Reshaping a nanobody against a VapC family toxin

A protein surface that mixes oily side chains with charged groups and exposed backbone poses an awkward chemical problem. A binder has to cover the nonpolar parts closely, yet every polar group it buries loses its water and needs a new partner. The target here, a VapC family toxin from a type II toxin-antitoxin system of Campylobacterota, presented such a surface to a nanobody. All structures and effects on binding described here were computed, and none was measured in an experiment.

Target sequence: MQNNIFVDTNIVIDMCDNSRALHENSFSCITNYLEKDNCEIFINSDTLANVFYVLSNRSTLNEVEVLDKMMFVNDIFTLVSIESEDVVMALELCADGSTPHKDYEDAMQYVCSKKVDTDLIVTNDKGFVSLDIEIIGTK

Starting nanobody sequence: EVQLVESGGGLVQAGGSLGLSCSASGLTRPLLIMGWYRQAPGKQREFVARITTERHIKYADTVKGRFTISRDNAKNTVYLQMNSLKPEDTAVYYCSSILDPDNRYWGQGTLVTVSS

The two are predicted to dock like this:
């Protein structure tokens, strides 16, 4: 039996950036799941672009260091591919005034988490919307 | 002072098998990820396999079904069993390990030559 964990981009950035307040919390949380039998840990494939963007804006990291951290992310997570129909679903969630989904990136992560039958979403964003998948933080 | 030392390289005929090992020393805490990369002459270094636990293993598509990675945490050692070797597997094989996102380490490499 496999437990599927989906990780919010901000948690991945926490893990990669030791200047962030929740760096150690998020690193420990995710590495504890990596050591459990039967856990698969997913991120969106576009999370790496966000990691590159955020880390490249740090004055203390050079290009090689940023790319090495991106390799780390690619090594420990399973990437969820984003298809055109996933984009359509995320956009429809955001455009539908009857749903609480307002942030495209969060909606996309929710859509992709459903795609891989996620049991648990890890995020510290209190605004992250899920009606049916359990959310935990890393504090 | 973390040091990775590979061993087990050599010459083998196509279709044959070879086992590599890599031992880590100088550790202050357990390595999160251990793995293997390879570099053929004139080519970029490429991923071969990695292991975080015996259940979190990833292989490059080109080696799936032929190569097996395993890990002995008591000895801080990672192994790569290579079966059904092909001439295109000829490369210098590098051990890689990750303590955390800021600390990745590389061995000096061991040459594997697969003759036809």
């Amino acid at each position: 039996m496999q437990n599927n964990i989906f990780v919010d981009t901000n948690i991945v950035i926490d893990m990669c950036d030791n200047s962030r307040a929740l760096h150690e919390n998020s690193f420990s949380c995710i590495t504890n799941y990596l050591e459990k039998d039967n856990c698969e840990i997913f991120i969106n494939s576009d999370t790496l672009a966000n990691v590159f963007y955020v880390l490249s804006n740090r004055s203390t990291l050079n290009e090689v260091e940023v790319l090495d951290k991106m390799m780390f992310v690619n090594d420990i997570f399973t990437l969820v591919s984003i298809e055109s129909e996933d984009v359509v679903m995320a956009l429809e969630l955001c455009a539908d005034g009857s749903t609480p989904h307002k942030d495209y990136e969060d909606a996309m992560q929710y859509v992709c988490s459903k795609k891989v039958d996620t049991d648990l979403i890890v995020t510290n964003d209190k605004g992250f919307v899920s009606l049916d998948i359990e959310i935990i933080g890393t504090k | 002072e973390v040091q990775l030392v590979e061993s087990g390289g050599g010459l083998v005929q196509a279709g044959g098998s070879l086992g590599l090992s890599c031992s880590a020393s100088g550790l202050t805490r357990p390595l999160l990820i251990m793995g293997w990369y390879r570099q053929a002459p004139g080519k970029q270094r490429e991923f071969v396999a990695r292991i975080t636990t015996e259940r979190h293993i990833k292989y490059a598509d080109t080696v799936k079904g032929r190569f097996t990675i395993s890990r002995d945490n008591a000895k801080n050692t990672v192994y790569l069993q290579m079966n059904s070797l092909k001439p295109e597997d000829t490369a210098v094989y590098y051990c890689s390990s990750i303590l955390d996102p800021d600390n990745r380490y590389w061995g000096q490499g061991t040459l594997v030559t697969v003759s036809s």

Residue numbers run sequentially along each chain and follow no antibody scheme. In the starting model, Leu32 in the nanobody's first binding loop, CDR1, lay against the toxin's Thr31 and Phe72, while Ile33 rested on its Ile76. From CDR2, Arg50 hydrogen-bonded to the toxin backbone at Asp75, and His56 did so at Leu34 and Cys39. In CDR3, Ile98, Asp100 and Pro101 together covered the toxin's Phe27 and Phe72, while Asp102 and Arg104 formed salt bridges with its Lys69 and Asp75, respectively. Each round began from the best design so far.

Round 1 put tyrosine in place of Ile33 in CDR1, and predicted binding was weaker. Isoleucine had made a nonpolar contact with the toxin's Ile76. The tyrosine variant could not be placed reliably on the target, so poor accommodation of the larger ring was only a possible explanation. The starting design was retained.

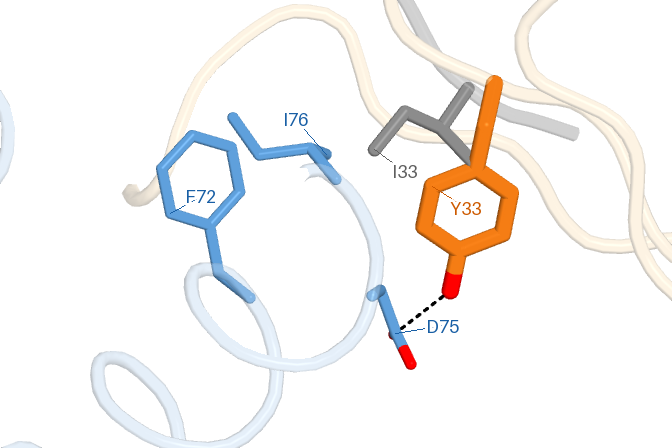
Tyrosine in place of Ile33, with the old side chain in gray, the new one in orange, and the toxin's Phe72, Asp75 and Ile76 in blue. The close-ups each come from a single predicted structure, whose polar contacts are dashed; the description keeps to bonds found in a majority of the models.

Round 2 combined tyrosine in place of Ile33 with valine in place of Ile98 in CDR3. Predicted binding was stronger, and both mutations were carried forward. Tyr33 kept the contact with the toxin's Ile76, extended over Phe72 and Asp75, and hydrogen-bonded to Asp75. Val98 still met Phe72, although the nanobody's His56 no longer leaned on the toxin's Leu34. Only the valine distinguished this variant from the previous one, so removing a methyl group at position 98 may have let the ring settle. A mutation's effect can depend on its neighbours.

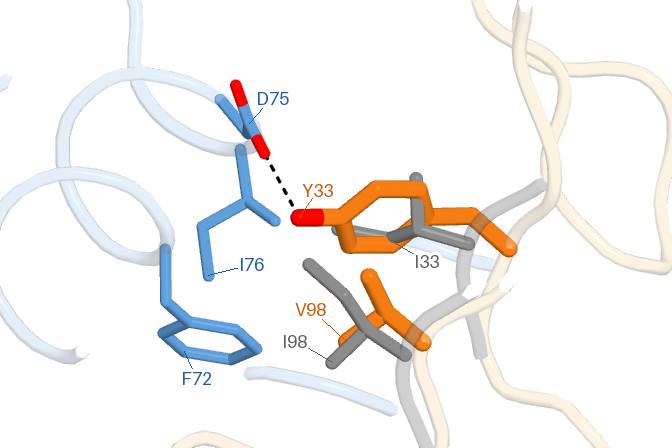
Tyrosine in place of Ile33 and valine in place of Ile98, with the toxin's Phe72, Asp75 and Ile76.

In round 3, leucine in place of Pro101 made predicted binding much weaker. This CDR3 proline had nestled against the toxin's Cys16, Phe27 and Phe72, and the variant gave no dependable bound structure. Leucine is also nonpolar, which suggested that proline's compact shape or its restraint of the backbone mattered. Proline stayed.

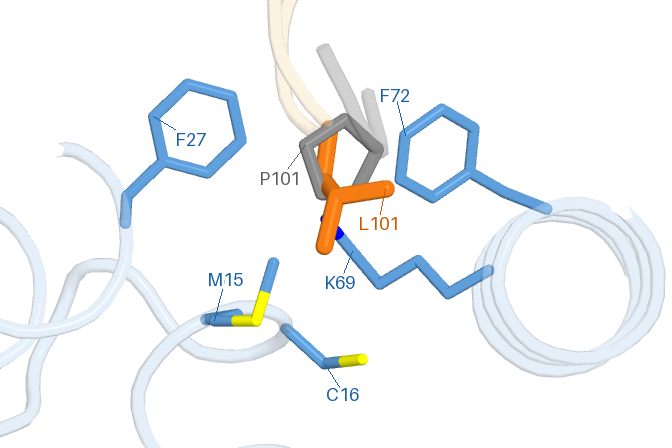
Leucine in place of Pro101, near the toxin's Cys16, Phe27 and Phe72.

Round 4 tried asparagine in place of Asp100 in CDR3, and the result was far weaker predicted binding. Aspartate had lain against the toxin's Phe27, whereas the asparagine variant's position was uncertain. The swap removed a charge with little change in size, but the aspartate had shown no salt bridge to the toxin, so the contacts did not explain the loss. The mutation was dropped.

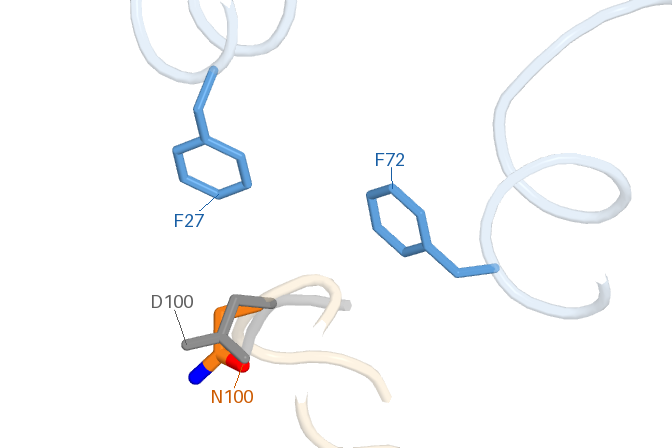
Asparagine in place of Asp100, beside the toxin's Phe27 and Phe72.

Round 5 introduced aspartate in place of Tyr33 and arginine in place of Lys58 in CDR2. Predicted binding became much weaker, and neither was kept. Tyr33 had covered the toxin's Phe72, Asp75 and Ile76, while Lys58 had made no lasting contact. No trustworthy arrangement emerged for the pair. Repulsion between the new aspartate and the toxin's Asp75 was plausible, but the two mutations were not tested separately.

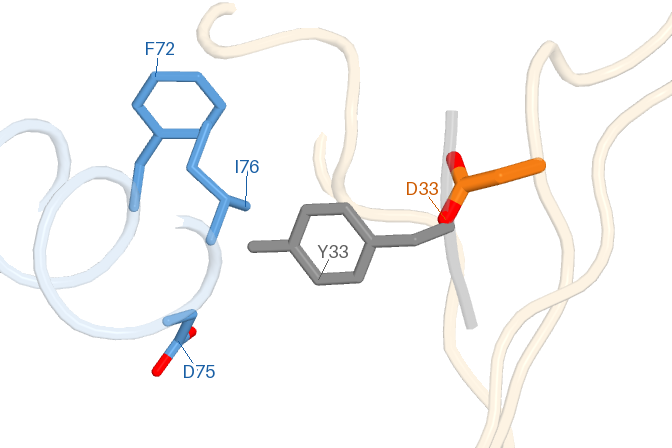
Aspartate in place of Tyr33, with the toxin's Phe72, Asp75 and Ile76.

With serine in place of Tyr33 in round 6, predicted binding was stronger, and this became the best design so far. The ring's packing and its hydrogen bond to the toxin's Asp75 disappeared, leaving serine only grazing that residue. Next door, the nanobody's Leu32 gained contact with the toxin's Phe27. A small, neutral side chain may have let the surrounding loop sit more comfortably, outweighing what tyrosine had supplied directly.

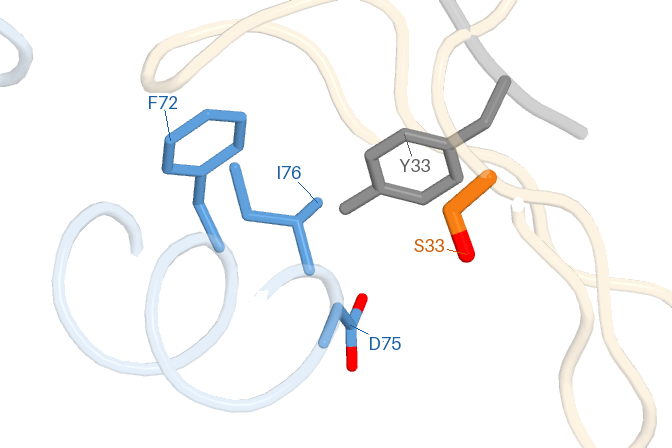
Serine in place of Tyr33, with the toxin's Phe72, Asp75 and Ile76.

Round 7 placed glycine in place of Asp100, which strengthened predicted binding and was kept. Where aspartate had pressed on the toxin's Phe27, glycine merely brushed Phe27 and Phe72, and the nanobody's His56 picked up contact with the toxin's Phe77. Loss of charge alone was an unlikely reason, given how asparagine had fared. More probably, the loop benefited from having no side chain beside the aromatic rings, or from backbone angles that glycine adopts easily.

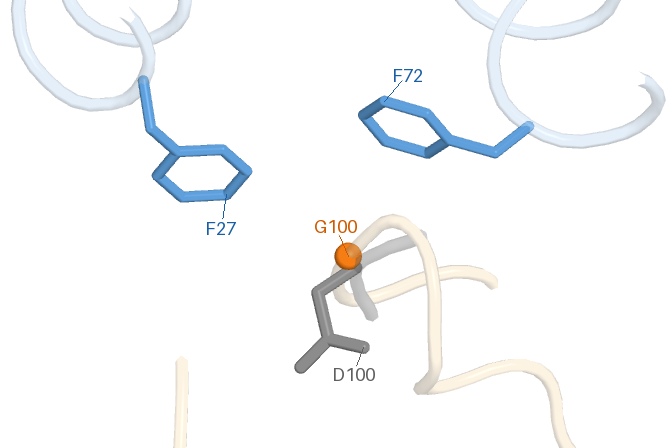
Glycine in place of Asp100, beside the toxin's Phe27 and Phe72.

Aspartate in place of Thr53, in round 8, left predicted binding much weaker. This CDR2 threonine had lightly touched the toxin's Leu34 and Cys39, and aspartate found no consistent partner. The loop's other contacts shifted: Arg55 gained a hydrogen bond to the toxin backbone at Asp37, and His56 exchanged the toxin's Phe77 for Glu40. An unpaired negative charge near this acidic stretch may have been costly. Threonine was retained.

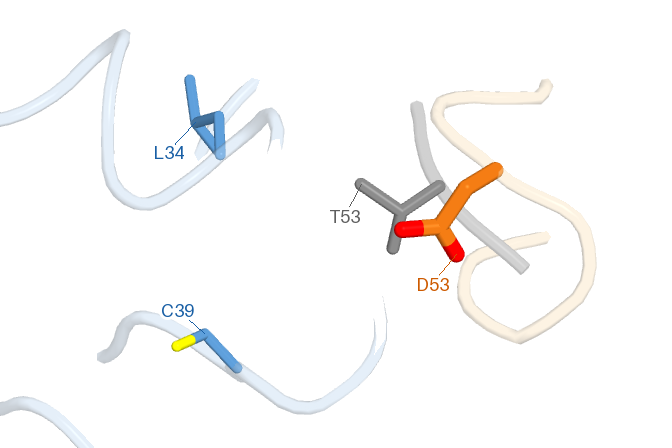
Aspartate in place of Thr53, near the toxin's Leu34 and Cys39.

Round 9 paired histidine in place of Leu32 with glutamine in place of Asp102. Predicted binding was far weaker, and the pair was discarded. In the best design so far, Leu32 in CDR1 lay against the toxin's Thr31, Phe72 and Ile76, and Asp102 in CDR3 formed a salt bridge with its Lys69. How the variant would sit remained unclear. One mutation made a hydrophobic contact more polar and the other removed a paired charge, so either or both could have been responsible.

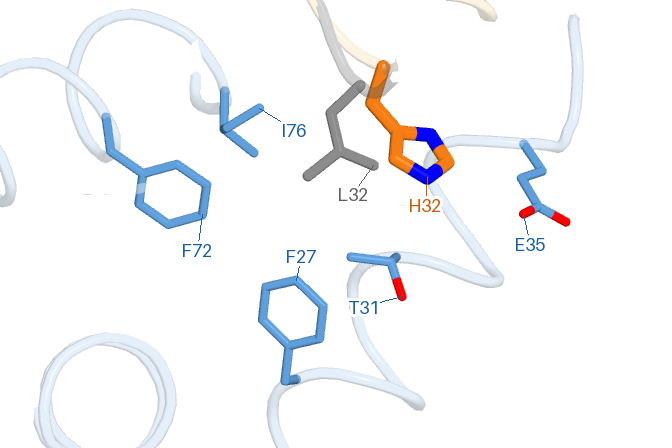
Histidine in place of Leu32, with the variant laid onto the earlier design's pose near the toxin's Phe27, Thr31, Phe72 and Ile76.

Round 10 brought asparagine in place of His56 in CDR2. It gave stronger predicted binding and joined the best design so far. By this stage histidine had been resting on the toxin's Phe77 and hydrogen-bonding to Thr78. Asparagine instead bonded to the toxin backbone at Ile76. Its small amide can both donate and accept hydrogen bonds, and it may have matched the exposed backbone better than the bulkier ring.

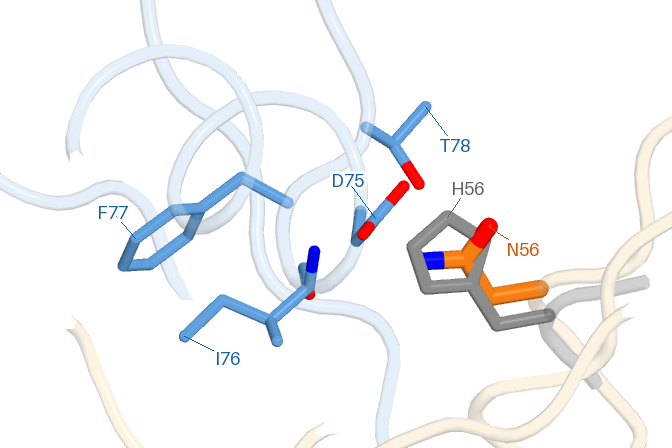
Asparagine in place of His56, with the toxin's Asp75, Ile76, Phe77 and Thr78.

In round 11, arginine in place of Pro30 in CDR1 left predicted binding essentially unchanged. Proline had scarcely reached the toxin's Glu35. Arginine lay along that residue, hydrogen-bonded to its backbone and formed a salt bridge with the toxin's Asp37, which also gained contacts from the nanobody's Thr53 and Asn73. The cost of dehydrating and immobilizing a long charged side chain may have cancelled these gains. The mutation was not adopted.

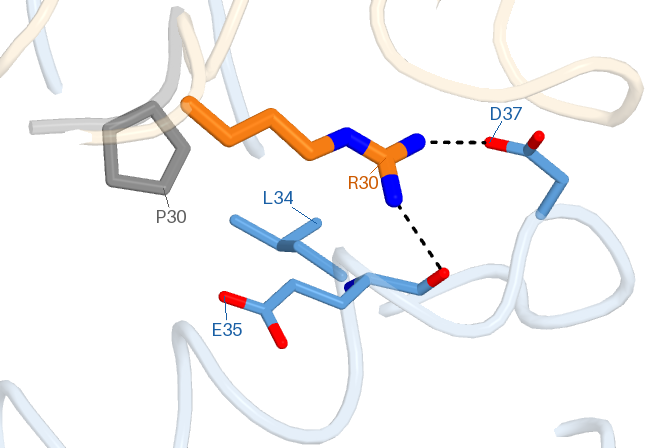
Arginine in place of Pro30, near the toxin's Leu34, Glu35 and Asp37.

Round 12 tested arginine in place of Gly100, and predicted binding weakened. Unlike glycine, arginine made substantial contact with the toxin, lying on Phe27, hydrogen-bonding to His23 and forming a salt bridge with Glu24. However, the nanobody's Arg50 lost its hydrogen bond to the toxin backbone at Asn74. Reaching these new partners may have disturbed the fit elsewhere or sacrificed useful flexibility in CDR3. Glycine remained.

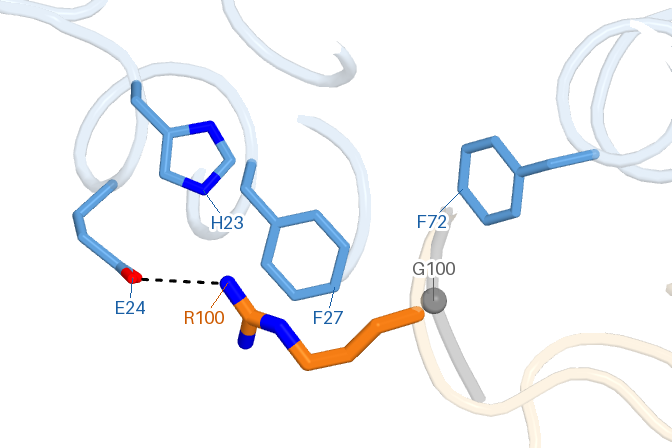
Arginine in place of Gly100, with the toxin's His23, Glu24, Phe27 and Phe72.

Histidine in place of Thr52 and phenylalanine in place of Gly100 came together in round 13, and predicted binding was much weaker. Thr52 in CDR2 had hydrogen-bonded to the toxin backbone at Asp75 and rested against Ile76, a dual role suited to its hydroxyl and methyl groups. Gly100 had only skimmed the toxin's Phe27 and Phe72. Both replacements added bulk, but with no reliable structure and no separate tests, neither could be singled out. Both were set aside.

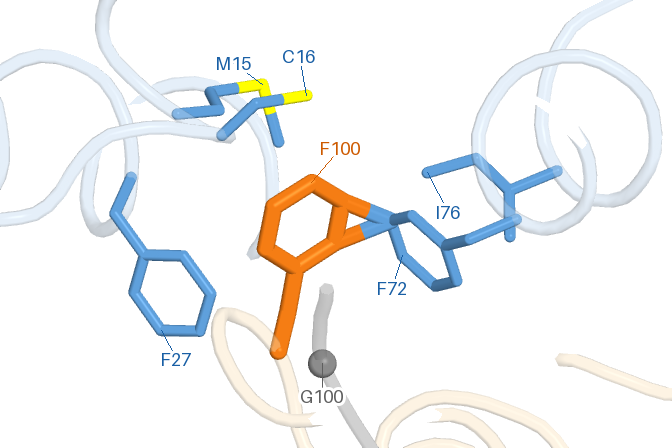
Phenylalanine in place of Gly100, near the toxin's Cys16, Phe27, Phe72 and Ile76.

Round 14 put phenylalanine in place of Leu32, with far weaker predicted binding as the result. Leucine had by then been lying against the toxin's Phe27 and Thr31. The ring kept these contacts and added Leu34, Phe72 and Ile76, but the nanobody's Thr52 lost its own packing against Ile76. The larger side chain may have wedged CDR2 out of position even as it touched more of the target. Leucine was kept.

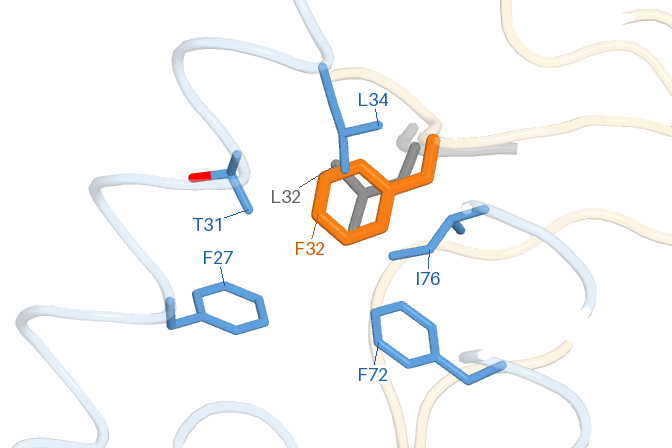
Phenylalanine in place of Leu32, with the toxin's Phe27, Thr31, Leu34, Phe72 and Ile76.

In round 15, tyrosine in place of Arg55 in CDR2 made predicted binding much weaker. Arginine had hydrogen-bonded to the toxin's Asn4 and to its backbone at Asn3 and Asn38, and had formed a salt bridge with Glu40. Tyrosine simply leaned on Asp37 and Asn38. Although the nanobody's Lys58 gained a hydrogen bond to the toxin's Thr78, its Arg29 left the toxin's Phe27, and the toxin's Asp75 lost both the salt bridge from Arg50 and the backbone bond from Thr52. A neutral ring apparently could not replace arginine's charge and spread of hydrogen-bond donors, and it was rejected.

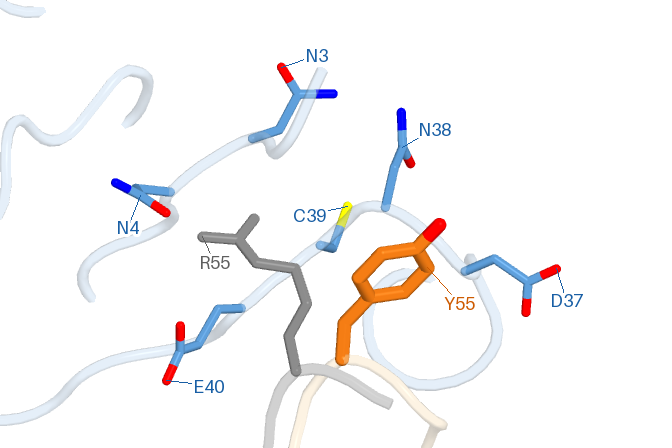
Tyrosine in place of Arg55, near the toxin's Asn3, Asn4, Asp37, Asn38 and Glu40.

Round 16 tried glutamate in place of Arg55. Predicted binding was again far weaker, so arginine stayed. Its polar network gave way to glancing contacts with the toxin's Gln2 and Asn38. The same links to the toxin's Asp75 vanished, as did the bond from the nanobody's Arg50 to the toxin's Asn74. Repulsion from the toxin's Glu40 may have contributed, but the tyrosine result suggested that losing arginine was damaging in itself.

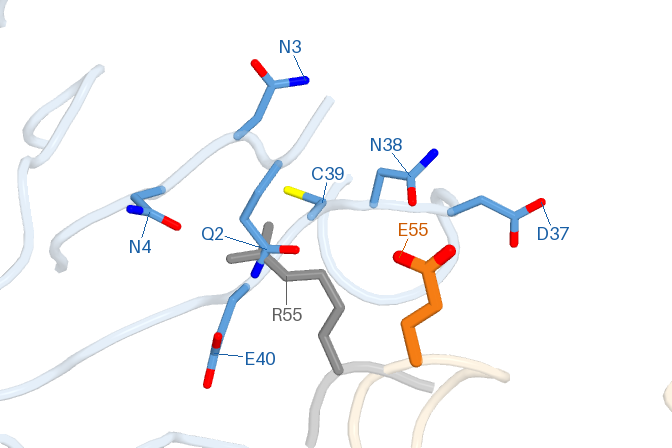
Glutamate in place of Arg55, near the toxin's Gln2, Asn3, Asn4, Asn38 and Glu40.

With histidine in place of Ser33 in round 17, predicted binding became much weaker. Serine had made only faint contact with the toxin's Asp75 and Ile76. Histidine pressed on Asp75, which lost its salt bridge with the nanobody's Arg50 and its backbone bond with Thr52. A new contact between the nanobody's Pro30 and the toxin's Glu35 did not compensate. The ring probably intruded on the polar network around Asp75, and serine was retained.

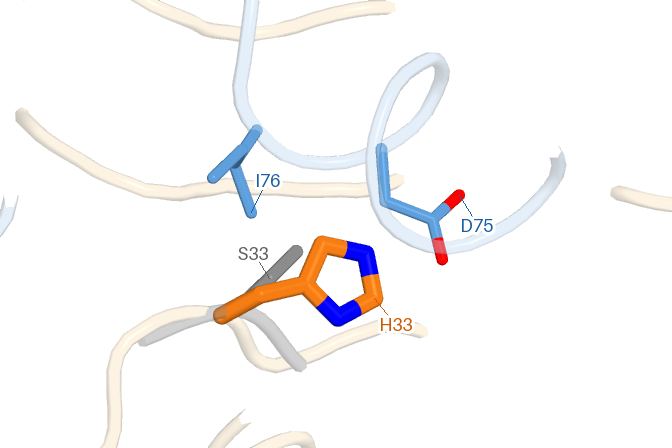
Histidine in place of Ser33, beside the toxin's Asp75 and Ile76.

Round 18 introduced alanine in place of Pro101, which greatly weakened predicted binding and was not kept. Alanine still met the toxin's Phe72 but no longer reached Cys16 or Phe27. Elsewhere, the nanobody's Leu32 and Thr52 lost their packing against the toxin's Phe27 and Ile76, respectively, and Arg50 traded its salt bridge with Asp75 for a bond to the toxin backbone at Phe77. Since both a larger and a smaller nonpolar residue had fared badly, proline's particular shape and rigidity seemed to matter.

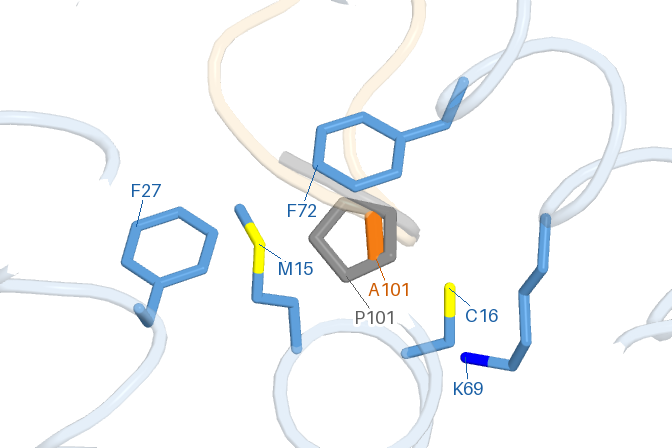
Alanine in place of Pro101, near the toxin's Cys16, Phe27 and Phe72.

The best design overall was the one from round 10, carrying serine in place of Ile33, asparagine in place of His56, valine in place of Ile98 and glycine in place of Asp100. Its predicted binding was much stronger than that of the starting nanobody, and its interface was modelled with confidence.

Final nanobody sequence: EVQLVESGGGLVQAGGSLGLSCSASGLTRPLLSMGWYRQAPGKQREFVARITTERNIKYADTVKGRFTISRDNAKNTVYLQMNSLKPEDTAVYYCSSVLGPDNRYWGQGTLVTVSS

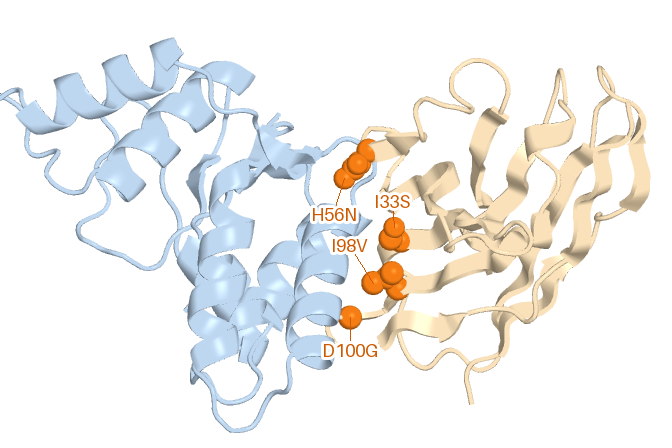
The whole final complex, with the toxin in pale blue, the nanobody in pale orange and the side chains that differ from the start as orange spheres.

Against this toxin, the predictions favored compact nonpolar side chains over the patch formed by its Cys16, Phe27, Thr31 and Phe72: leucine at nanobody position 32, valine at 98 and proline at 101, with Arg29 also covering Phe27. Around that patch they favored well-matched polar partners. The nanobody's Arg55 engaged the toxin's Glu40 and nearby asparagines, its Arg50, Thr52 and Asn56 bonded to the toxin backbone from Asn74 to Ile76, and its Arg50 and Arg104 paired with Asp75, while its Asp102 paired with Lys69. Of these polar positions, only 55 and 56 were tested on their own.

The predictions also favored leaving room, with serine at 33 and glycine at 100, and every mutation in the final design made a side chain smaller. They disfavored a larger ring at 32, histidine at 33, a negative charge at 53, and each replacement tried for Arg55 or Pro101. Above all, they went against side chains that gained contacts of their own while loosening the hold of CDR2 on the toxin's Asn74, Asp75 and Ile76.